# Reading a minibinder's interface with a YdhG-like protein

The target is a YdhG-like domain-containing protein from Bacteroidota, possibly one domain of the full protein.

Target sequence: MASTNKTTETEVSVSDFIDSFVSSERKKKESFQLIDLMSEWSGFEAKMWGPSIIGFGRYHYKYDSGHEGEMPLIGFSPRKAAFSLYVYTESEANKLLLDQLGKFKMGKACIYVNKLEDINLPVLEKLCKGTMGNLNRRGC

Starting binder, 86 residues: SPFEGLTRAQAYKIVQELIDLAEERGVFFSMKAVWGLEQLVLKASDEDIAKALERVVEEILQIVREQKPGEEGERIKQEIYRFLYQ

Structure prediction before any mutation:
Amino acid sequence: MASTNKTTETEVSVSDFIDSFVSSERKKKESFQLIDLMSEWSGFEAKMWGPSIIGFGRYHYKYDSGHEGEMPLIGFSPRKAAFSLYVYTESEANKLLLDQLGKFKMGKACIYVNKLEDINLPVLEKLCKGTMGNLNRRGC
Amino acid sequence: SPFEGLTRAQAYKIVQELIDLAEERGVFFSMKAVWGLEQLVLKASDEDIAKALERVVEEILQIVREQKPGEEGERIKQEIYRFLYQ
Repeated sequence: MASTNKTTETEVSVSDFIDSFVSSERKKKESFQLIDLMSEWSGFEAKMWGPSIIGFGRYHYKYDSGHEGEMPLIGFSPRKAAFSLYVYTESEANKLLLDQLGKFKMGKACIYVNKLEDINLPVLEKLCKGTMGNLNRRGC
Repeated sequence: SPFEGLTRAQAYKIVQELIDLAEERGVFFSMKAVWGLEQLVLKASDEDIAKALERVVEEILQIVREQKPGEEGERIKQEIYRFLYQ
């Protein structure tokens, strides 16, 4: 597969990012755990999206204004105060999953989690897969 | 200007610190917002780093005003300025 070198470079790049961006050893361990989980759940390898976002997969978007781009299907950033989890799209199914997710704070398009033990990882898996499913249907 | 003479690496660090400061105070940033803020510095020429950071502050303050209107937003704005001018 032609992306073997690309995959290896991306993994080293993500590892270097975590080592330099995250000061907490607990957060480093949780970051690598989350990478492993999201890679397994999505079927994609982790890639850096800009200087601070670790993303999995990609989808194309286009605004009514004609502006368009690509974004990861799911991802996260190990921010100083919390993990920023980019794992949510609005749907009735996903709303119900939020009620079961555990302890988190919700922004408009972002879920903030202090530590992974605060949330239910099987529920996070369902949320990630639901979100990816929602975004892939938009491509149809 | 607190941004005069900064390298791109120093500017990038300031972007992350401003986002962290605002997030600690309950301001939320979408993935697209974080990406856009980071790109202002990463794509700026060396001569335009200070201007790029001024633009980053303006964009962050806009997000703060939208999510934290009134006294709370003004307090967060003052904390951002205190960070930048200390």

The target's site combines strand residues, including Trp49, Ile53, Met71, Arg79 and Tyr112, with loops around Pro51, Ala81 and Gly107. The binder faces it with two helices and their connecting loop. All structures and outcomes here are computed, not measured. Each trial mutates the working design, meaning the best so far, and is compared with it.

## Trial 1

Q: If we introduce E38Q, should we expect the binder to improve?

A: No, expect a decline. Glu38, on the binder's second helix, rests against target Pro51 and hydrogen-bonds to target Ser52. With glutamine, no reliable bound arrangement emerges. The two side chains are similar in size, which suggests that the negative charge matters.

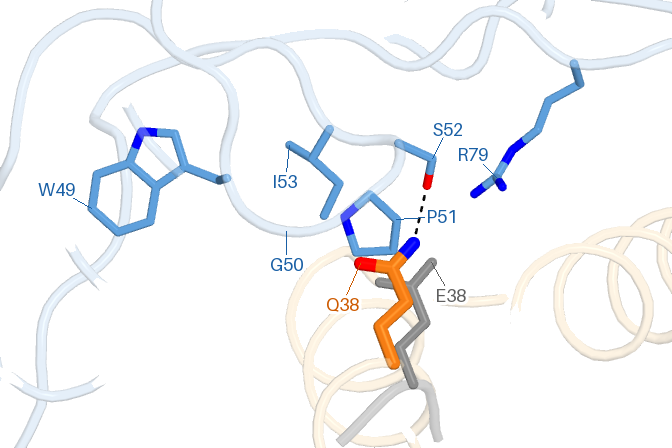
E38Q near target Pro51, Ser52 and Arg79, with the old side chain gray, the new one orange and target residues blue. The close-ups each come from a single predicted structure, whose polar contacts are dashed; the discussion ignores those that don't recur across predictions.

## Trial 2

Q: Does E38M weaken or strengthen the binder's grip?

A: It greatly weakens the predicted grip, and the binder's placement becomes uncertain. Methionine has neither glutamate's charge nor its oxygens, so it is probably a poor partner for target Ser52. Glu38 stays.

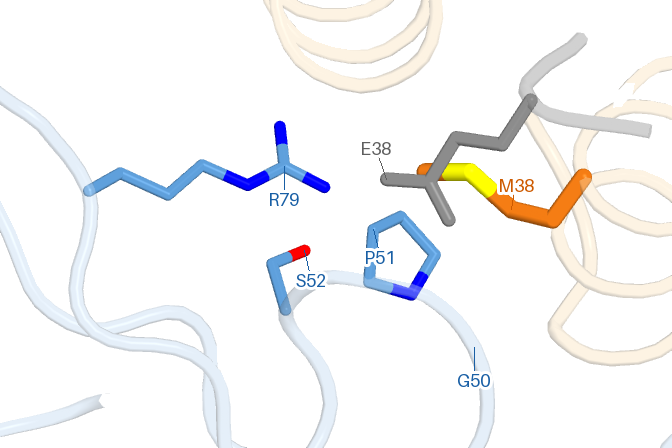
E38M beside target Pro51, Ser52 and Arg79.

## Trial 3

Q: Would L42A tighten or loosen the grip on the target?

A: Tighten it, by prediction, and L42A enters the working design. Leu42, on the second helix, touches target Pro51, whereas alanine makes no lasting contact. Binder Gln16 also loses its packing against target Phe21. These lost contacts do not explain the gain.

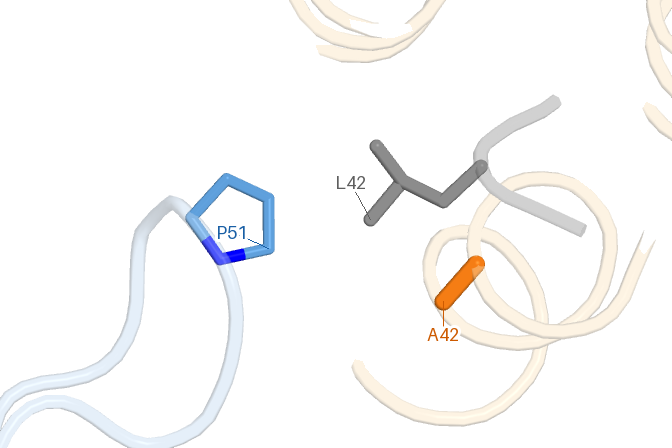
L42A beside target Pro51.

## Trial 4

Q: Should we expect W35Y to boost binding?

A: No, expect little change, so Trp35 stays. At this second-helix position, both tryptophan and tyrosine lie against target Trp49 and Met71. The smaller aromatic ring apparently covers the patch about as well.

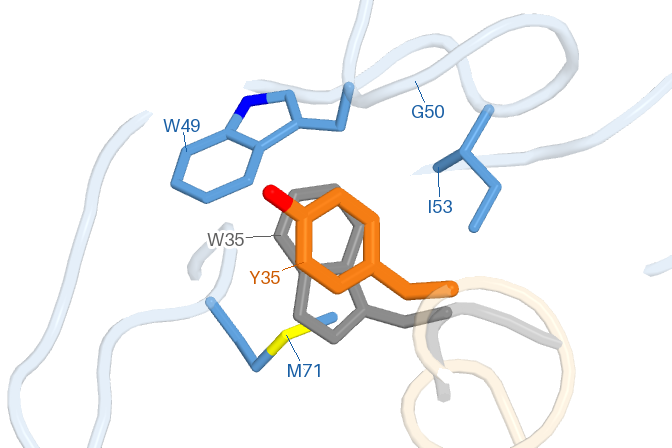
W35Y near target Trp49 and Met71.

## Trial 5

Q: Say we put S30I into the binder. Gain, loss, or no real change?

A: A large predicted loss, so Ser30 stays. This binder loop residue only grazes target Tyr86, Lys108 and Cys110, yet isoleucine leaves no dependable binding mode. A bulky, branched side chain may crowd the target or distort the loop.

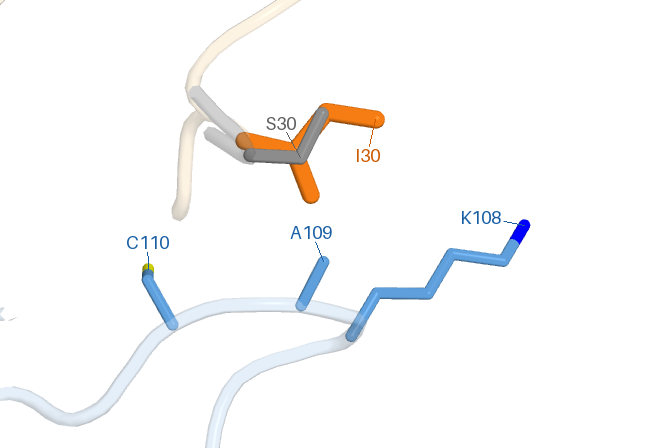
S30I near target Lys108, Ala109 and Cys110.

## Trial 6

Q: What does Y12F+E23K+F28K do to binding?

A: It severely impairs predicted binding and is dropped. In the working design, Tyr12 touches target Pro51, Glu23 forms a salt bridge with target Arg79 and a hydrogen bond with target Tyr112, and Phe28 covers target Lys105, Met106, Gly107 and Tyr112. The variant cannot be placed with confidence. Its new lysines may be repelled by the nearby positive charges, though no mutation is tested alone.

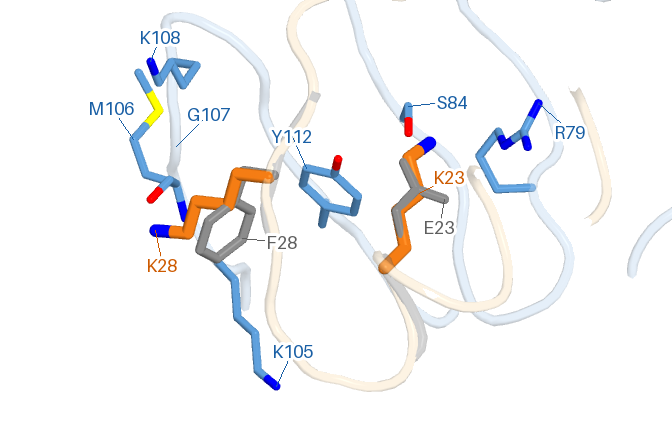
E23K and F28K, laid onto the earlier design's pose, near target Arg79, Lys105 and Tyr112.

## Trial 7

Q: If we introduce F28T+S30Y+M31N, should the binder improve?

A: No, expect a steep decline, and the set is discarded. Binder Met31 normally nestles among target Ile53, Met71, Pro72 and Tyr86, while Phe28 covers the target loop around Gly107. No convincing complex remains. Smaller polar residues probably serve these patches poorly, and tyrosine may crowd position 30.

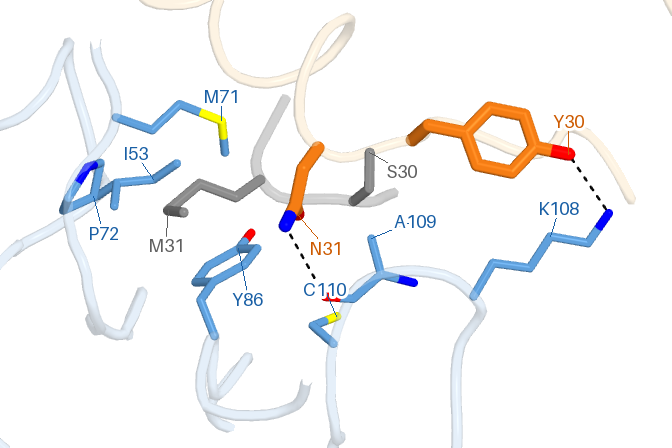
M31N and S30Y near target Ile53, Met71, Tyr86 and Cys110.

## Trial 8

Q: Does F29A weaken or strengthen the grip?

A: Neither, the predicted grip is essentially unchanged, and Phe29 stays. This loop residue hydrogen-bonds to target Tyr112 through its backbone, whereas alanine merely brushes target Lys108. The binder shifts, and its first helix gains packing against target Phe17, Phe21 and Pro51 while losing polar links to target Arg79 and Tyr112. These changes may cancel out.

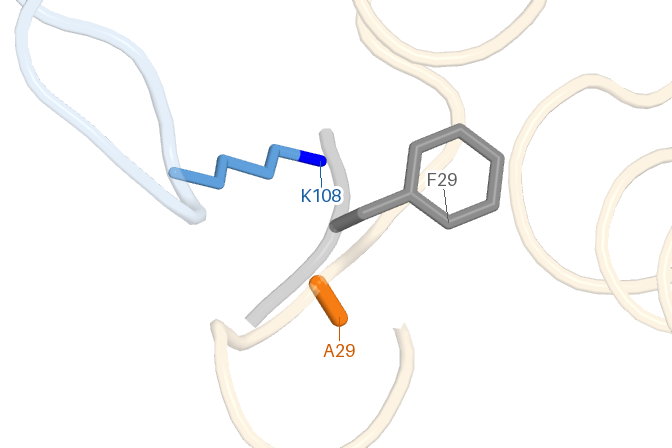
F29A near target Lys108, with the old binder laid onto the new pose.

## Trial 9

Q: Would E23D+V27F+V34L tighten or loosen the grip?

A: Loosen it greatly, by prediction, so none is kept. Binder Glu23 reaches target Arg79 and Tyr112, Val27 skims that tyrosine, and Val34 sits against target Ile53. The variant has no trustworthy placement. Aspartate may be too short, or the larger residues may not fit.

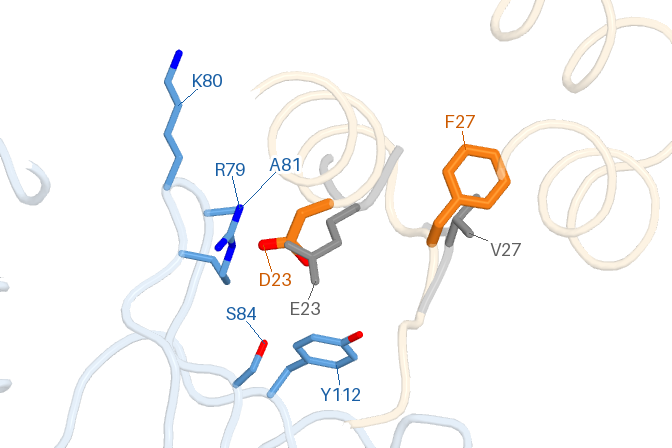
E23D and V27F near target Arg79, Ala81 and Tyr112.

## Trial 10

Q: Should we expect R8M+F28V+K32H to boost binding?

A: No, expect a large decline, leaving the working design unchanged. Binder position 8 has no stable contact either way. Val28 keeps target Gly107 and Tyr112 but loses Lys105 and Met106. His32, on the second helix, keeps lysine's contacts with target Tyr63 and Met71 but loses Tyr61. Reduced coverage plausibly contributes, though the effects cannot be separated.

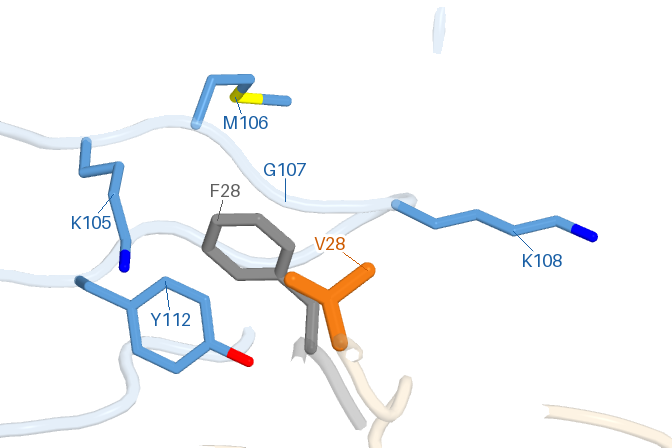
F28V near target Lys105, Met106, Gly107 and Tyr112.

## Trial 11

Q: Say we put Y12L+Q16E+W35Y into the binder. Gain, loss, or no real change?

A: A predicted gain, and all three join the working design. On the first helix, Leu12 still touches target Pro51. Glu16 keeps its backbone hydrogen bond to target Arg79, adds a salt bridge to it and meets target Phe21. Binder Glu38 now pairs with Arg79 too, while Tyr35 adds contact with target Gly50. Since W35Y alone changes little, charge pairing is a plausible but unisolated cause.

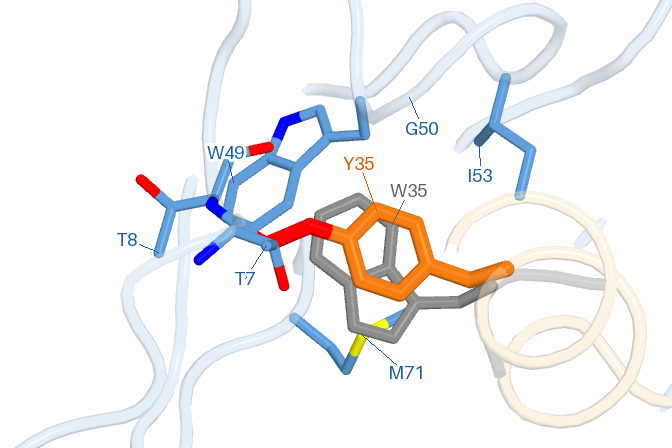
W35Y near target Trp49, Gly50 and Met71.

## Trial 12

Q: What does E23I do to binding?

A: It greatly enhances predicted binding and is carried forward. By now Glu23, on the first helix, hydrogen-bonds to and leans on target Tyr112 but has no salt bridge to target Arg79. Isoleucine gives up the hydrogen bond and fits against target Ala81 and Tyr112. Binder Asp20 gains packing against target Arg79 and Ala81, and the backbone of binder Val27 bonds to Tyr112. This spot seems to suit a nonpolar side chain better than an unpaired charge.

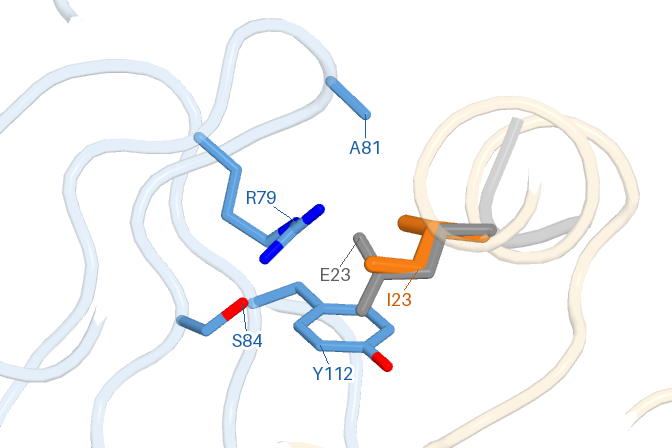
E23I near target Arg79, Ala81 and Tyr112.

## Trial 13

Q: If we introduce F29L+Y35H+E38K, should we expect improvement?

A: No, expect a sharp decline, and nothing is retained. Binder Phe29 bonds through its backbone to target Tyr112, Tyr35 covers target Trp49, Gly50 and Met71, and Glu38 engages target Ser52 and Arg79. The variant's position is unresolved. Placing lysine near Arg79 is a likely culprit, consistent with the earlier losses at position 38, but the other mutations may contribute.

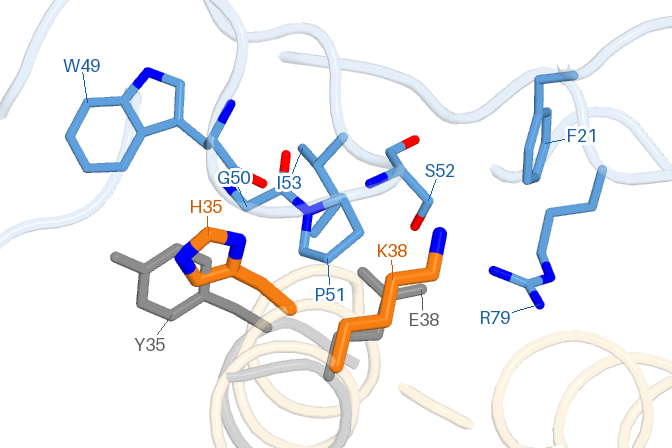
Y35H and E38K, laid onto the earlier design's pose, near target Trp49, Ser52 and Arg79.

## Trial 14

Q: Does D20V+F28I+E38Q weaken or strengthen the grip?

A: It weakens the modelled grip severely and is set aside. Binder Asp20 and Glu38 both form salt bridges with target Arg79, and Phe28 spreads across the target's Gly107 loop and Tyr112. Removing these charges and the ring together may explain why no reliable complex appears.

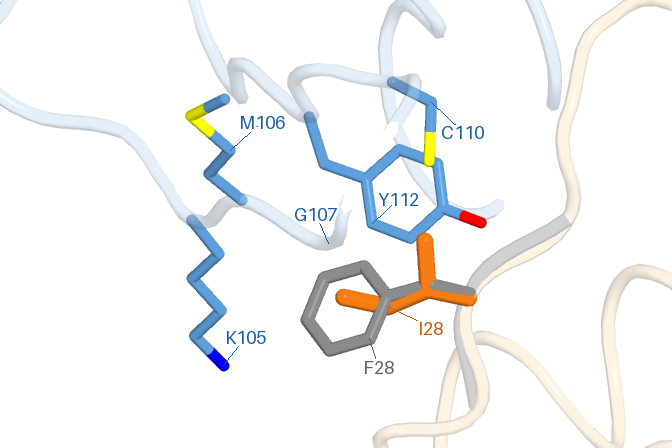
F28I, laid onto the earlier design's pose, near target Met106, Gly107, Cys110 and Tyr112.

## Trial 15

Q: Would I19T+I23K+V34A tighten or loosen the grip?

A: Expect it to loosen greatly, so the working design stands. Binder Ile19 lies along target Arg79, Ile23 against target Ala81 and Tyr112, and Val34 against target Ile53. The variant finds no clear seat. It probably loses nonpolar packing, and its lysine may be repelled by Arg79.

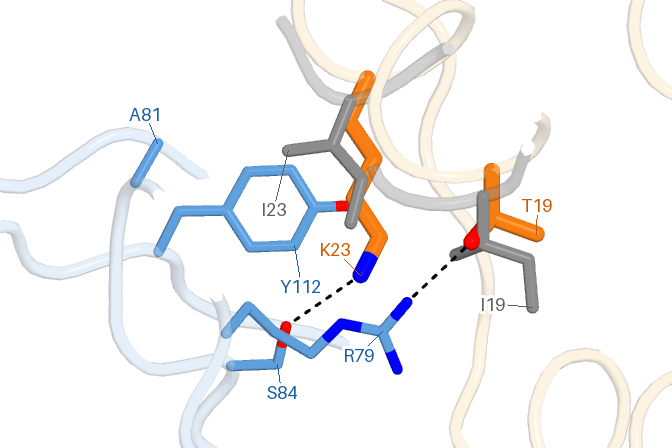
I23K and I19T near target Arg79, Ala81 and Tyr112.

## Trial 16

Q: Should we expect K32Q to boost binding?

A: No, expect no real change, and Lys32 stays. Lysine touches target Tyr61, Tyr63 and Met71 and hydrogen-bonds to Tyr63. Glutamine keeps only Met71, suggesting that the tyrosine contacts add little.

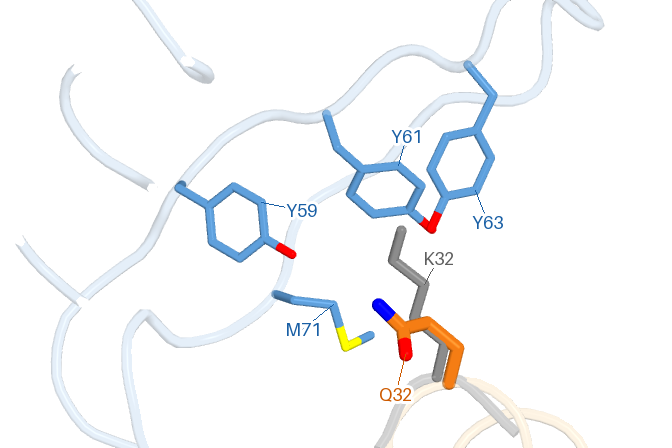
K32Q near target Tyr61, Tyr63 and Met71.

## The overall result

The best design comes from trial 12. It carries Y12L+Q16E+E23I+W35Y+L42A and is predicted to bind far better than the start, with a confidently modelled interface.

Final sequence: SPFEGLTRAQALKIVEELIDLAIERGVFFSMKAVYGLEQLVAKASDEDIAKALERVVEEILQIVREQKPGEEGERIKQEIYRFLYQ

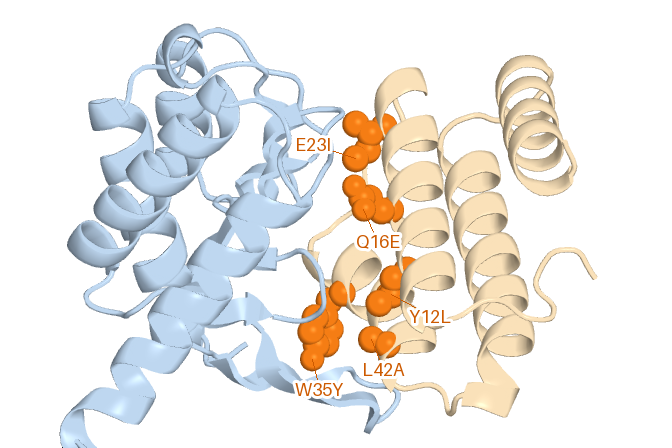
The final complex, with the target pale blue, the binder pale orange and side chains that differ from the start as orange spheres.

The predictions favor acidic binder residues around target Arg79. Asp20 and Glu38 form salt bridges with it, Glu16 contacts it through the backbone, and Glu38 also bonds to target Ser52. The evidence is clearest at position 38, where even glutamine fares worse.

They also favor nonpolar packing from the binder: Ile23 against target Ala81 and Tyr112, Phe28 across the Gly107 loop, Met31 and Val34 on target Ile53, and Ile19 along Arg79. Of these, only Ile23 is supported by a single mutation. Position 35 accepts tryptophan or tyrosine, position 42 prefers alanine to leucine, and positions 29 and 32 tolerate alanine and glutamine respectively.

The predictions argue against isoleucine at binder position 30 and against neutralizing Glu38. Judging from combined mutations, they also disfavor lysine at 23, 28 or 38, removing the ring of Phe28, and putting small or polar residues in the packing positions.